Swapping residues in an antibody Fv against a bacterial cytoplasmic protein

The target is a bacterial cytoplasmic protein, or one domain of it: MNYRLQIHRDGAHWGHFDCSGPDALQRMDAIAAQLPADQGFQLKRQKGVGEERILSSNADGLRVLASQIQYRDI

The starting Fv, numbered sequentially along each chain, is: VH: EVQLVQSGAEVKKPGSSVKVSCKASGYTFRSYAISWVRQAPGQGLEWMGEIYPYSGSQYYAQKFQGRVTITADESTSTAYMELSSLRSEDTAVYYCAREGDTPSPLEYWGQGTLVTVSS VL: NFMLTQPHSVSESPGKTVTISCTRSSGSINTFYVQWYQQRPGSAPTTVIYRDDERPSGVPDRFSGSIDSSSNSASLTISGLKTEDEADYYCQSFDTSSFEVVFGGGTKLTVL

The predicted pose of the binder on its target:
């Protein structure tokens, strides 16, 4: 499971926090709880829905060279 | 153990609506998306839409937009699919399915609910 | 909006190997993981492959999945065919632009 928390403060994009693994949702919520709206934070929760992959094949089989998680708003 | 138990078979007239239930057990209900998939007799699988109970976010296949409503009740751990303006071509087995822990959108399936639409 | 194309049917003898193809019509097969489902008559589908090539617990290792980026396709390979493998098989991917789950048309496997 992959989750992403997009973080804005006072309209400025600060960055994002990525969580993976079986506890990812709970970890995302724990971080979000430290970023309250009354201190100017605007948060957007996202869930990983795919993985774009760049692949290479050779005599030993298929190899993943690069990957990027695709997120959607939840 | 993850289980999805669906409501029983239904016979409906054209123009009516049907609401199928899917009771989930064995996991934290709010944390996983539930999809609805149908299969007409002798035909393939057709995804209708999903709900993510954590946020209430819903996504519908364009074919069903405006006719299908998917809801979830956290207090009973139950998802619902309602299909309106029924036609004979809506005769199908309707499945609920829960996403997996990996990016696997349909890992656990209910037993299916036959909905027959006839005059 | 893309389609996943599978052969309508395949057949092979017990003990042999069969490969079922799943070709994506537009956009890259690499955009989302491909799952494979087995559906026996009168039953709900069950997963035999997820994340392109991984097997759920309880699925025999004679089931394998692969991706061929050059032909824009996924494949399910079943070796050592048994009569119990006779079923319908569906590939499935996801359209990230429309947020829709996309199934292949299904393949009936007959074990003769």
């Amino acid at each position: 499971m992959n989750y992403r928390l997009q973080i804005h403060r006072d309209g400025a994009h600060w960055g994002h926090f990525d969580c993976s693994g079986p506890d990812a949702l709970q970890r995302m919520d724990a971080i979000a709880a430290q970023l309250p709206a009354d201190q100017g934070f605007q948060l957007k929760r996202q869930k990983g829905v795919g993985e774009e992959r760049i692949l290479s094949s050779n005599a030993d089989g298929l190899r993943v060279l690069a990957s990027q998680i695709q997120y959607r708003d939840i | 153990e993850v289980q999805l138990v669906q409501s029983g078979a239904e016979v409906k007239k054209p123009g009516s609506s049907v609401k199928v239930s899917c009771k989930a057990s064995g996991y934290t209900f709010r944390s996983y998306a539930i999809s609805w998939v149908r299969q007409a007799p002798g035909q393939g699988l057709e995804w209708m839409g999903e709900i993510y109970p954590y946020s209430g976010s819903q996504y519908y296949a364009q074919k069903f937009q405006g006719r299908v409503t998917i809801t979830a009740d956290e207090s009973t751990s139950t998802a619902y699919m309602e299909l309106s303006s029924l036609r004979s071509e809506d005769t199908a087995v309707y499945y609920c399915a829960r996403e997996g822990d990996t990016p696997s959108p349909l890992e656990y399936w209910g037993q299916g609910t036959l909905v027959t639409v006839s005059s | 909006n893309f389609m996943l194309t599978q052969p309508h049917s395949v057949s092979e003898s017990p003990g042999k190997t069969v490969t079922i193809s799943c070709t994506r019509s537009s956009g890259s097969i690499n955009t989302f993981y491909v799952q494979w489902y087995q559906q026996r008559p009168g039953s709900a589908p069950t997963t035999v492959i997820y994340r392109d090539d991984e097997r759920p617990s309880g699925v025999p290792d004679r089931f394998s999945g692969s991706i061929d980026s050059s032909s824009n396709s996924a494949s399910l390979t079943i070796s050592g065919l048994k009569t119990e493998d006779e079923a319908d098989y569906y590939c499935q991917s996801f359209d990230t632009s429309s947020f829709e789950v996309v199934f292949g048309g299904g393949t009936k496997l007959t074990v003769l």

Every structure and outcome here is a computed prediction, and none has been confirmed by experiment.

What does VH p.Ser55Arg do to the starting design? It is predicted to be harmless, but no help. Arginine keeps serine's contact with target Ile74 and adds a hydrogen bond to its backbone, yet lies against target Arg45, whose like charge may cancel the gain. The starting design remains the template, the best so far, on which each candidate is built.

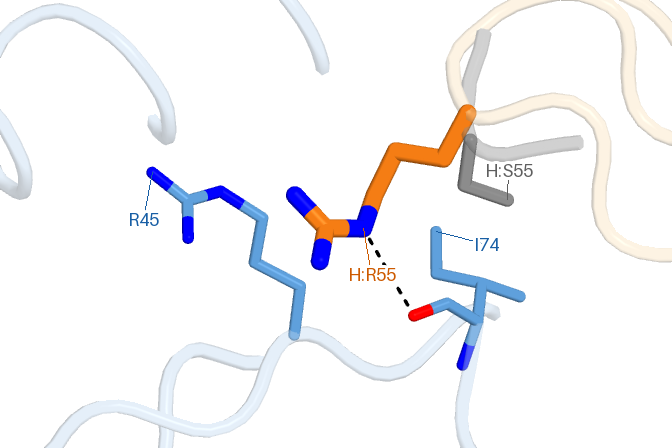
VH p.Ser55Arg beside target Arg45 and Ile74, with the old side chain gray, the new one orange and target residues blue. Dashes in these pictures mark polar contacts in a single prediction; some don't hold up in repeat predictions, and the text doesn't count them.

How does VL p.Phe32Met fare? Predicted binding is about the same, so the template stays. Phenylalanine rests on target Gly50, while methionine also reaches target Glu51, Glu52 and Gln70. Touching more residues need not improve an interface.

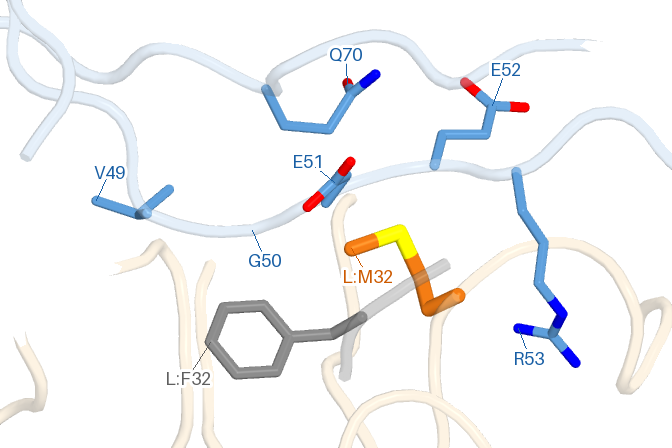
VL p.Phe32Met with target Val49 through Arg53 and Gln70.

What if VL p.Asn30Gly removes a side chain? This candidate is predicted to bind more tightly and becomes the template. The backbone hydrogen bond to target Arg53 survives, while contact with target Leu55 goes. Glycine's flexibility may let the loop settle more comfortably against this strand.

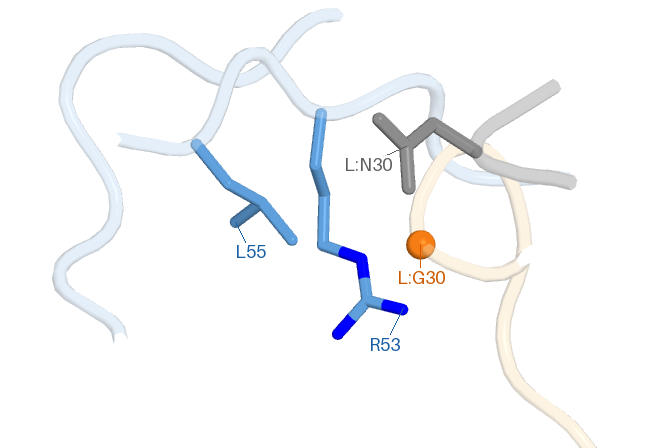
VL p.Asn30Gly near target Arg53 and Leu55.

What comes of pairing VH p.Ser31Asp with VL p.Phe99Lys? The pair is predicted to be helpful, and both swaps are kept. Aspartate sits against target Leu25, which serine only grazed. Lysine gives up the ring's packing against target Val49 and Arg72, retains the backbone hydrogen bond to that arginine, and bonds to the backbone of target Tyr71. Either swap could be responsible.

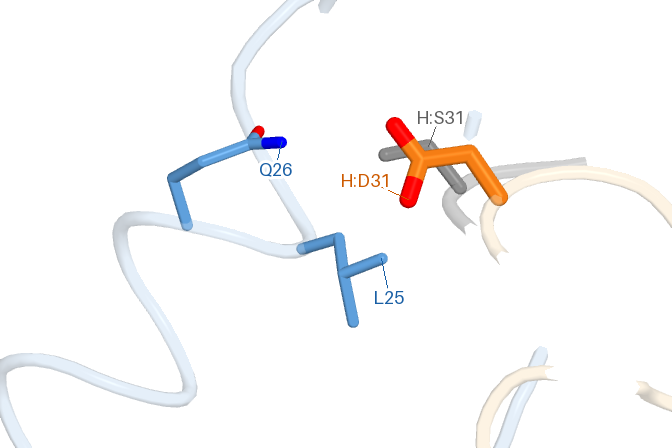
VH p.Ser31Asp beside target Leu25 and Gln26.

And VH p.Tyr52Val together with VL p.Ser28Asn and VL p.Tyr33Phe? The candidate is predicted to bind more tightly, so all three enter the template. Valine still touches target Lys47 and Ile74 but leaves target Arg72, which now hydrogen bonds to VH Ser57 instead. Phenylalanine covers target Glu51 and Arg53 as tyrosine did, and VL position 28 has no lasting contact either way. Backbone hydrogen bonds come and go elsewhere, and no single swap can take the credit.

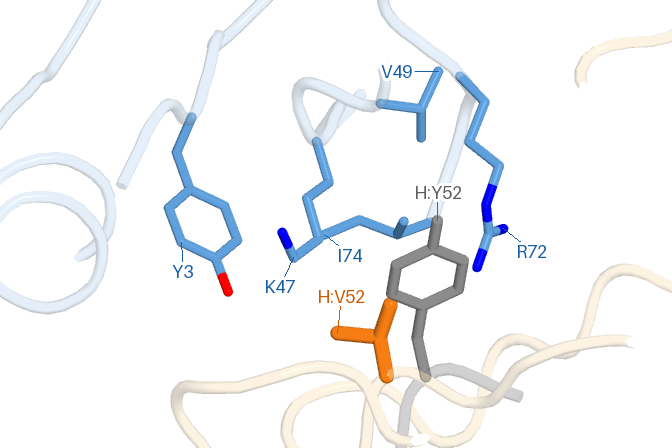
VH p.Tyr52Val among target Lys47, Arg72 and Ile74.

Where do VH p.Ser57Thr and VL p.Lys99Leu lead? They are predicted to be very harmful and are dropped. Threonine stays against target Ile74 but loses the hydrogen bond to target Arg72. Leucine only brushes that arginine and lacks lysine's bond to the backbone of target Tyr71. These polar losses may outweigh the hydrogen bonds gained elsewhere.

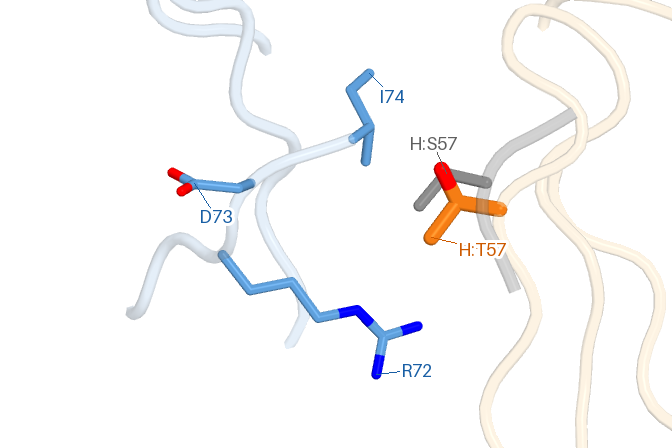
VH p.Ser57Thr with target Arg72, Asp73 and Ile74.

What happens when VH p.Ser104Ala removes a hydroxyl? The Fv is predicted to bind more weakly, so serine stays. It only skims target Val49, and alanine has no stable contact, a difference that hardly explains the result.

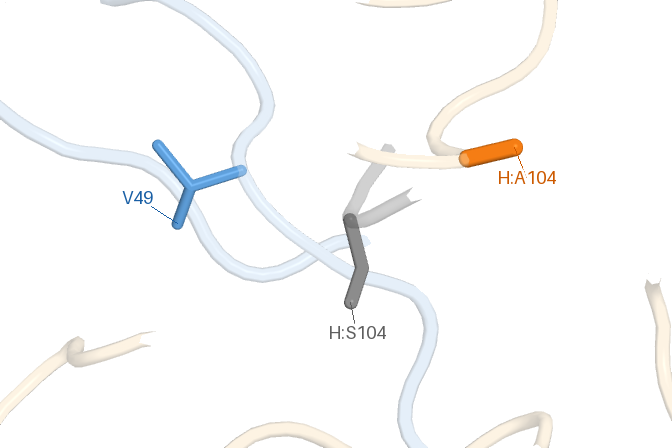
VH p.Ser104Ala near target Val49.

What about a larger residue there, with VH p.Ser104Tyr? This candidate is predicted to bind far more weakly than the template and is set aside. Tyrosine finds no steady partner. Although some contacts form elsewhere, VH Ser57 loses its bond to target Arg72 and VL Phe94 leaves target Gly50. Taken together, the two replacements suggest that serine helps shape its loop.

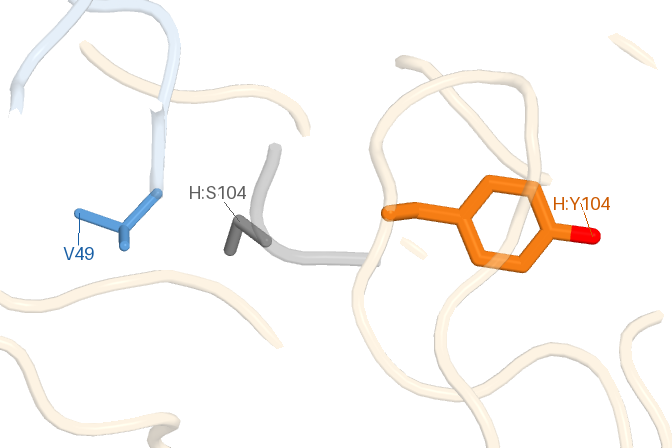
VH p.Ser104Tyr near target Val49.

How do VH p.Tyr54Asn and VL p.Gly30Tyr balance out? They are predicted to be harmful, and neither is kept. VH Tyr54 lies across target Leu25, Met28, Asp29, Arg45 and Ile74, hydrogen bonding to the aspartate and arginine. Asparagine retains only the packing against target Leu25 and the bond to target Arg45. The new VL tyrosine adds packing against target Arg53, Leu55, Leu62 and Val64. The lost VH ring is a plausible cause, though neither swap is tested alone.

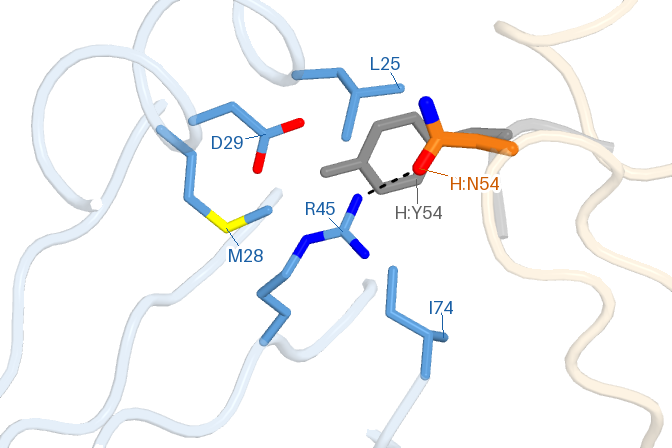
VH p.Tyr54Asn with target Leu25, Met28, Asp29, Arg45 and Ile74.

What does a positive charge bring in VL p.Phe33Arg? Weaker binding is predicted, and the template stands. Like phenylalanine, arginine lies against target Glu51 and Arg53. It forms a salt bridge with the first but brings like charge near the second, which may cost more than the bridge repays. VH Ser57 also loses its bond to target Arg72.

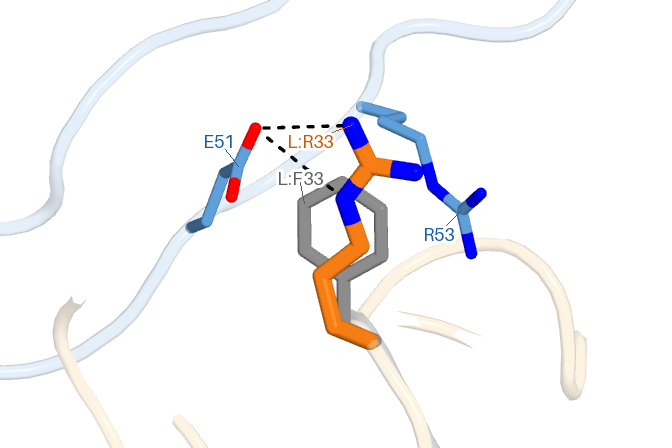
VL p.Phe33Arg beside target Glu51 and Arg53.

What follows from VH p.Ala33Glu with VH p.Pro103Ile? The candidate is predicted to bind much more weakly and is discarded. Where alanine scarcely reached target Lys47, glutamate forms salt bridges with it and target Arg72, but VH Val52 loses its contact with that lysine and VH Ser57 its bond to that arginine. Isoleucine shifts from proline's seat on target Gly48, Val49 and Gly50 to target Gly50 and Glu51. The new bridges may displace useful contacts, or the loop may need proline's rigidity.

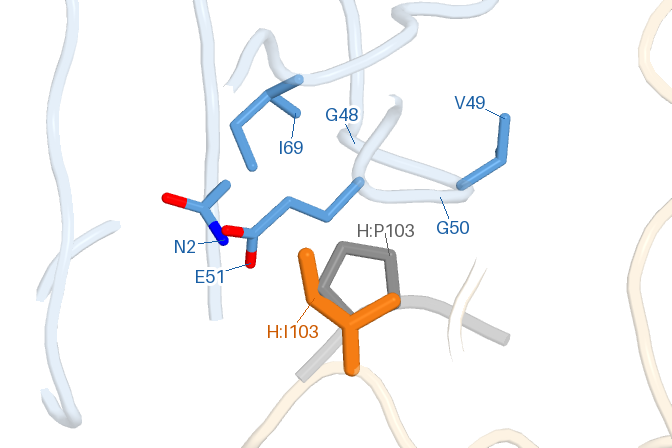
VH p.Pro103Ile along target Gly48 through Glu51.

How does the Fv respond to VH p.Arg30Leu, VH p.Tyr32Arg and VH p.Tyr54Arg? The trio is predicted to be very harmful, leaving the template unchanged. VH position 30 still grazes target Leu25, and VH position 32 still meets target Met1. VH Arg54 touches target Leu25 and pairs with target Asp29, but abandons target Met28, Arg45 and Ile74. VH Pro103 also loses packing. Suspicion again falls on removing VH Tyr54, without proof.

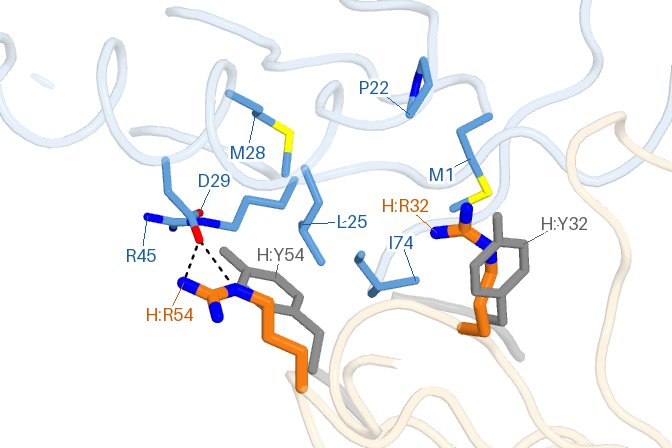
VH p.Tyr54Arg and VH p.Tyr32Arg with target Met1, Leu25, Asp29 and Arg45.

What if VH p.Glu50Arg reverses a charge? Binding is predicted to be far weaker, so glutamate stays. Its salt bridge with target Arg72 would presumably give way to repulsion, but the candidate has no reliable modelled pose from which to read contacts.

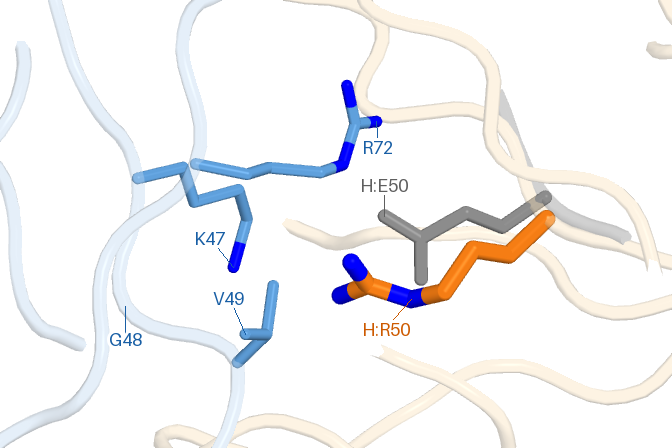
VH p.Glu50Arg laid onto the template's pose, near target Lys47 and Arg72.

How does a small polar residue do in VL p.Phe33Asn? It is predicted to be very harmful and is not kept. Asparagine touches target Glu51 and adds a backbone hydrogen bond to it, but loses the ring's contact with target Arg53. Neighbouring VL packing and the bond from VH Ser57 to target Arg72 also go. This position seems to suit an uncharged ring spanning both target Glu51 and Arg53.

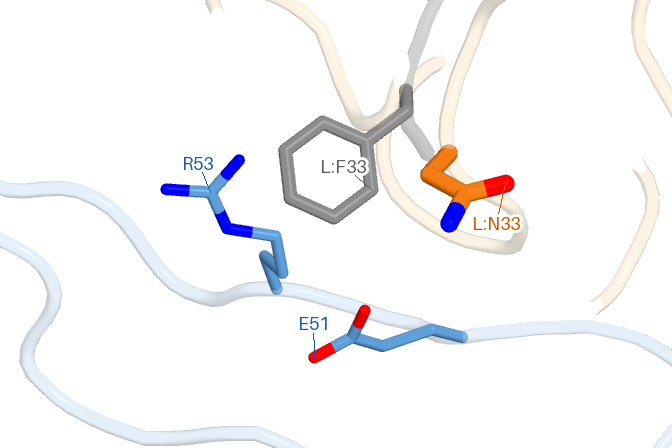
VL p.Phe33Asn beside target Glu51 and Arg53.

What is the effect of VL p.Thr96Gly? The swap is predicted to be helpful and joins the template. Threonine's hydrogen bond to target Gln70 dwindles to a faint touch, while the backbone of VL Phe32 gains a bond to target Arg53. Glycine may let the loops fit better, but that new bond also appears in losing candidates and cannot explain the gain alone.

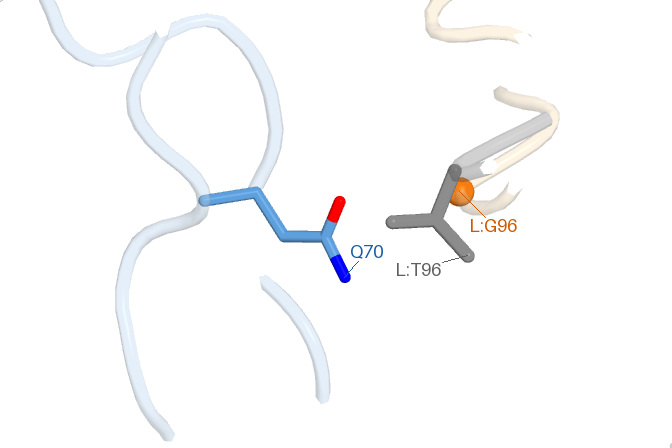
VL p.Thr96Gly near target Gln70.

What do VH p.Asp31Lys, VL p.Gly30Pro and VL p.Phe94Tyr do together? They are predicted to be harmless, with no real gain, and are not adopted. Lysine trades contacts with target Leu25 and Gln26 for a hydrogen bond to the backbone of target Pro22, keeping its backbone bond to target Tyr3. Proline preserves the backbone bond to target Arg53, and tyrosine the packing against target Val49 and Gly50. Gains and losses elsewhere may cancel.

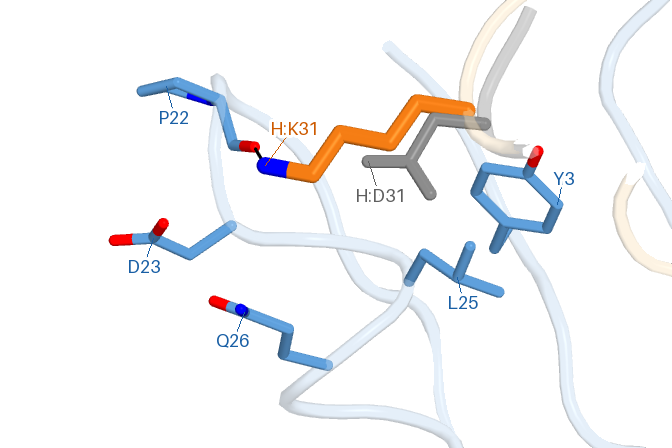
VH p.Asp31Lys among target Tyr3, Pro22, Leu25 and Gln26.

And two tryptophans, VH p.Val52Trp and VL p.Lys99Trp? This candidate is predicted to bind far more weakly and is dropped. In the template, valine rests against target Lys47 and Ile74, and lysine bonds to the backbone of target Tyr71. The new Fv cannot be placed with confidence, so crowding is only a guess, since smaller rings fitted both positions earlier.

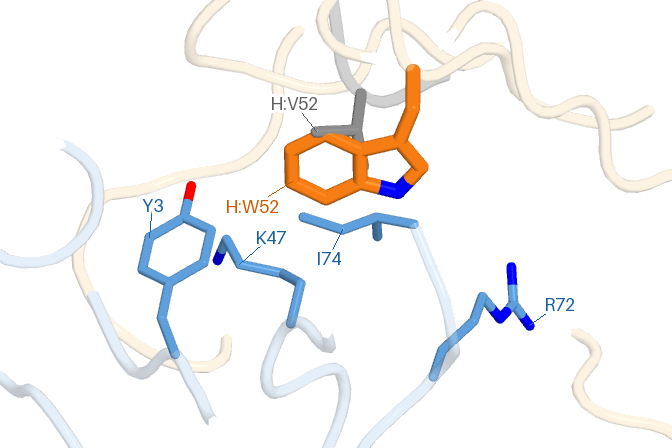
VH p.Val52Trp with target Tyr3, Lys47, Arg72 and Ile74.

The best design overall carries p.Ser31Asp and p.Tyr52Val in VH, with p.Ser28Asn, p.Asn30Gly, p.Tyr33Phe, p.Thr96Gly and p.Phe99Lys in VL. Its interface is modelled with confidence, and it is predicted to bind far more tightly than the start.

Its sequence is: VH: EVQLVQSGAEVKKPGSSVKVSCKASGYTFRDYAISWVRQAPGQGLEWMGEIVPYSGSQYYAQKFQGRVTITADESTSTAYMELSSLRSEDTAVYYCAREGDTPSPLEYWGQGTLVTVSS VL: NFMLTQPHSVSESPGKTVTISCTRSSGNIGTFFVQWYQQRPGSAPTTVIYRDDERPSGVPDRFSGSIDSSSNSASLTISGLKTEDEADYYCQSFDGSSKEVVFGGGTKLTVL

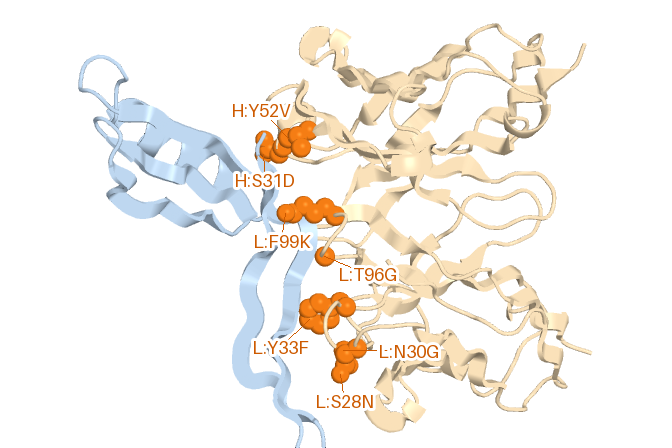
The whole final complex, with the target pale blue, the binder pale orange and side chains that differ from the start as orange spheres.

So what does this target want from a binder? In VH, the predictions favor acidic Glu50 and Glu99 facing target Arg72 and Lys47, although only the first is tested. Evidence from combined swaps points to a broad, hydrogen-bonding ring at VH Tyr54, compact packing from VH Val52 and Pro103, and a small hydroxyl at VH Ser57 for target Arg72. VH Ser104 is favored despite its slight contact.

In VL, the predictions favor a neutral aromatic at position 33 across target Glu51 and Arg53, whose charges are met by VL Arg51 and Asp52. They also favor glycine at VL positions 30 and 96 and, less certainly, a hydrogen bond donor at VL position 99. They argue against placing positive charge beside the target's arginines, shrinking the rings at VH position 54 and VL position 33, and putting tryptophan at both VH position 52 and VL position 99.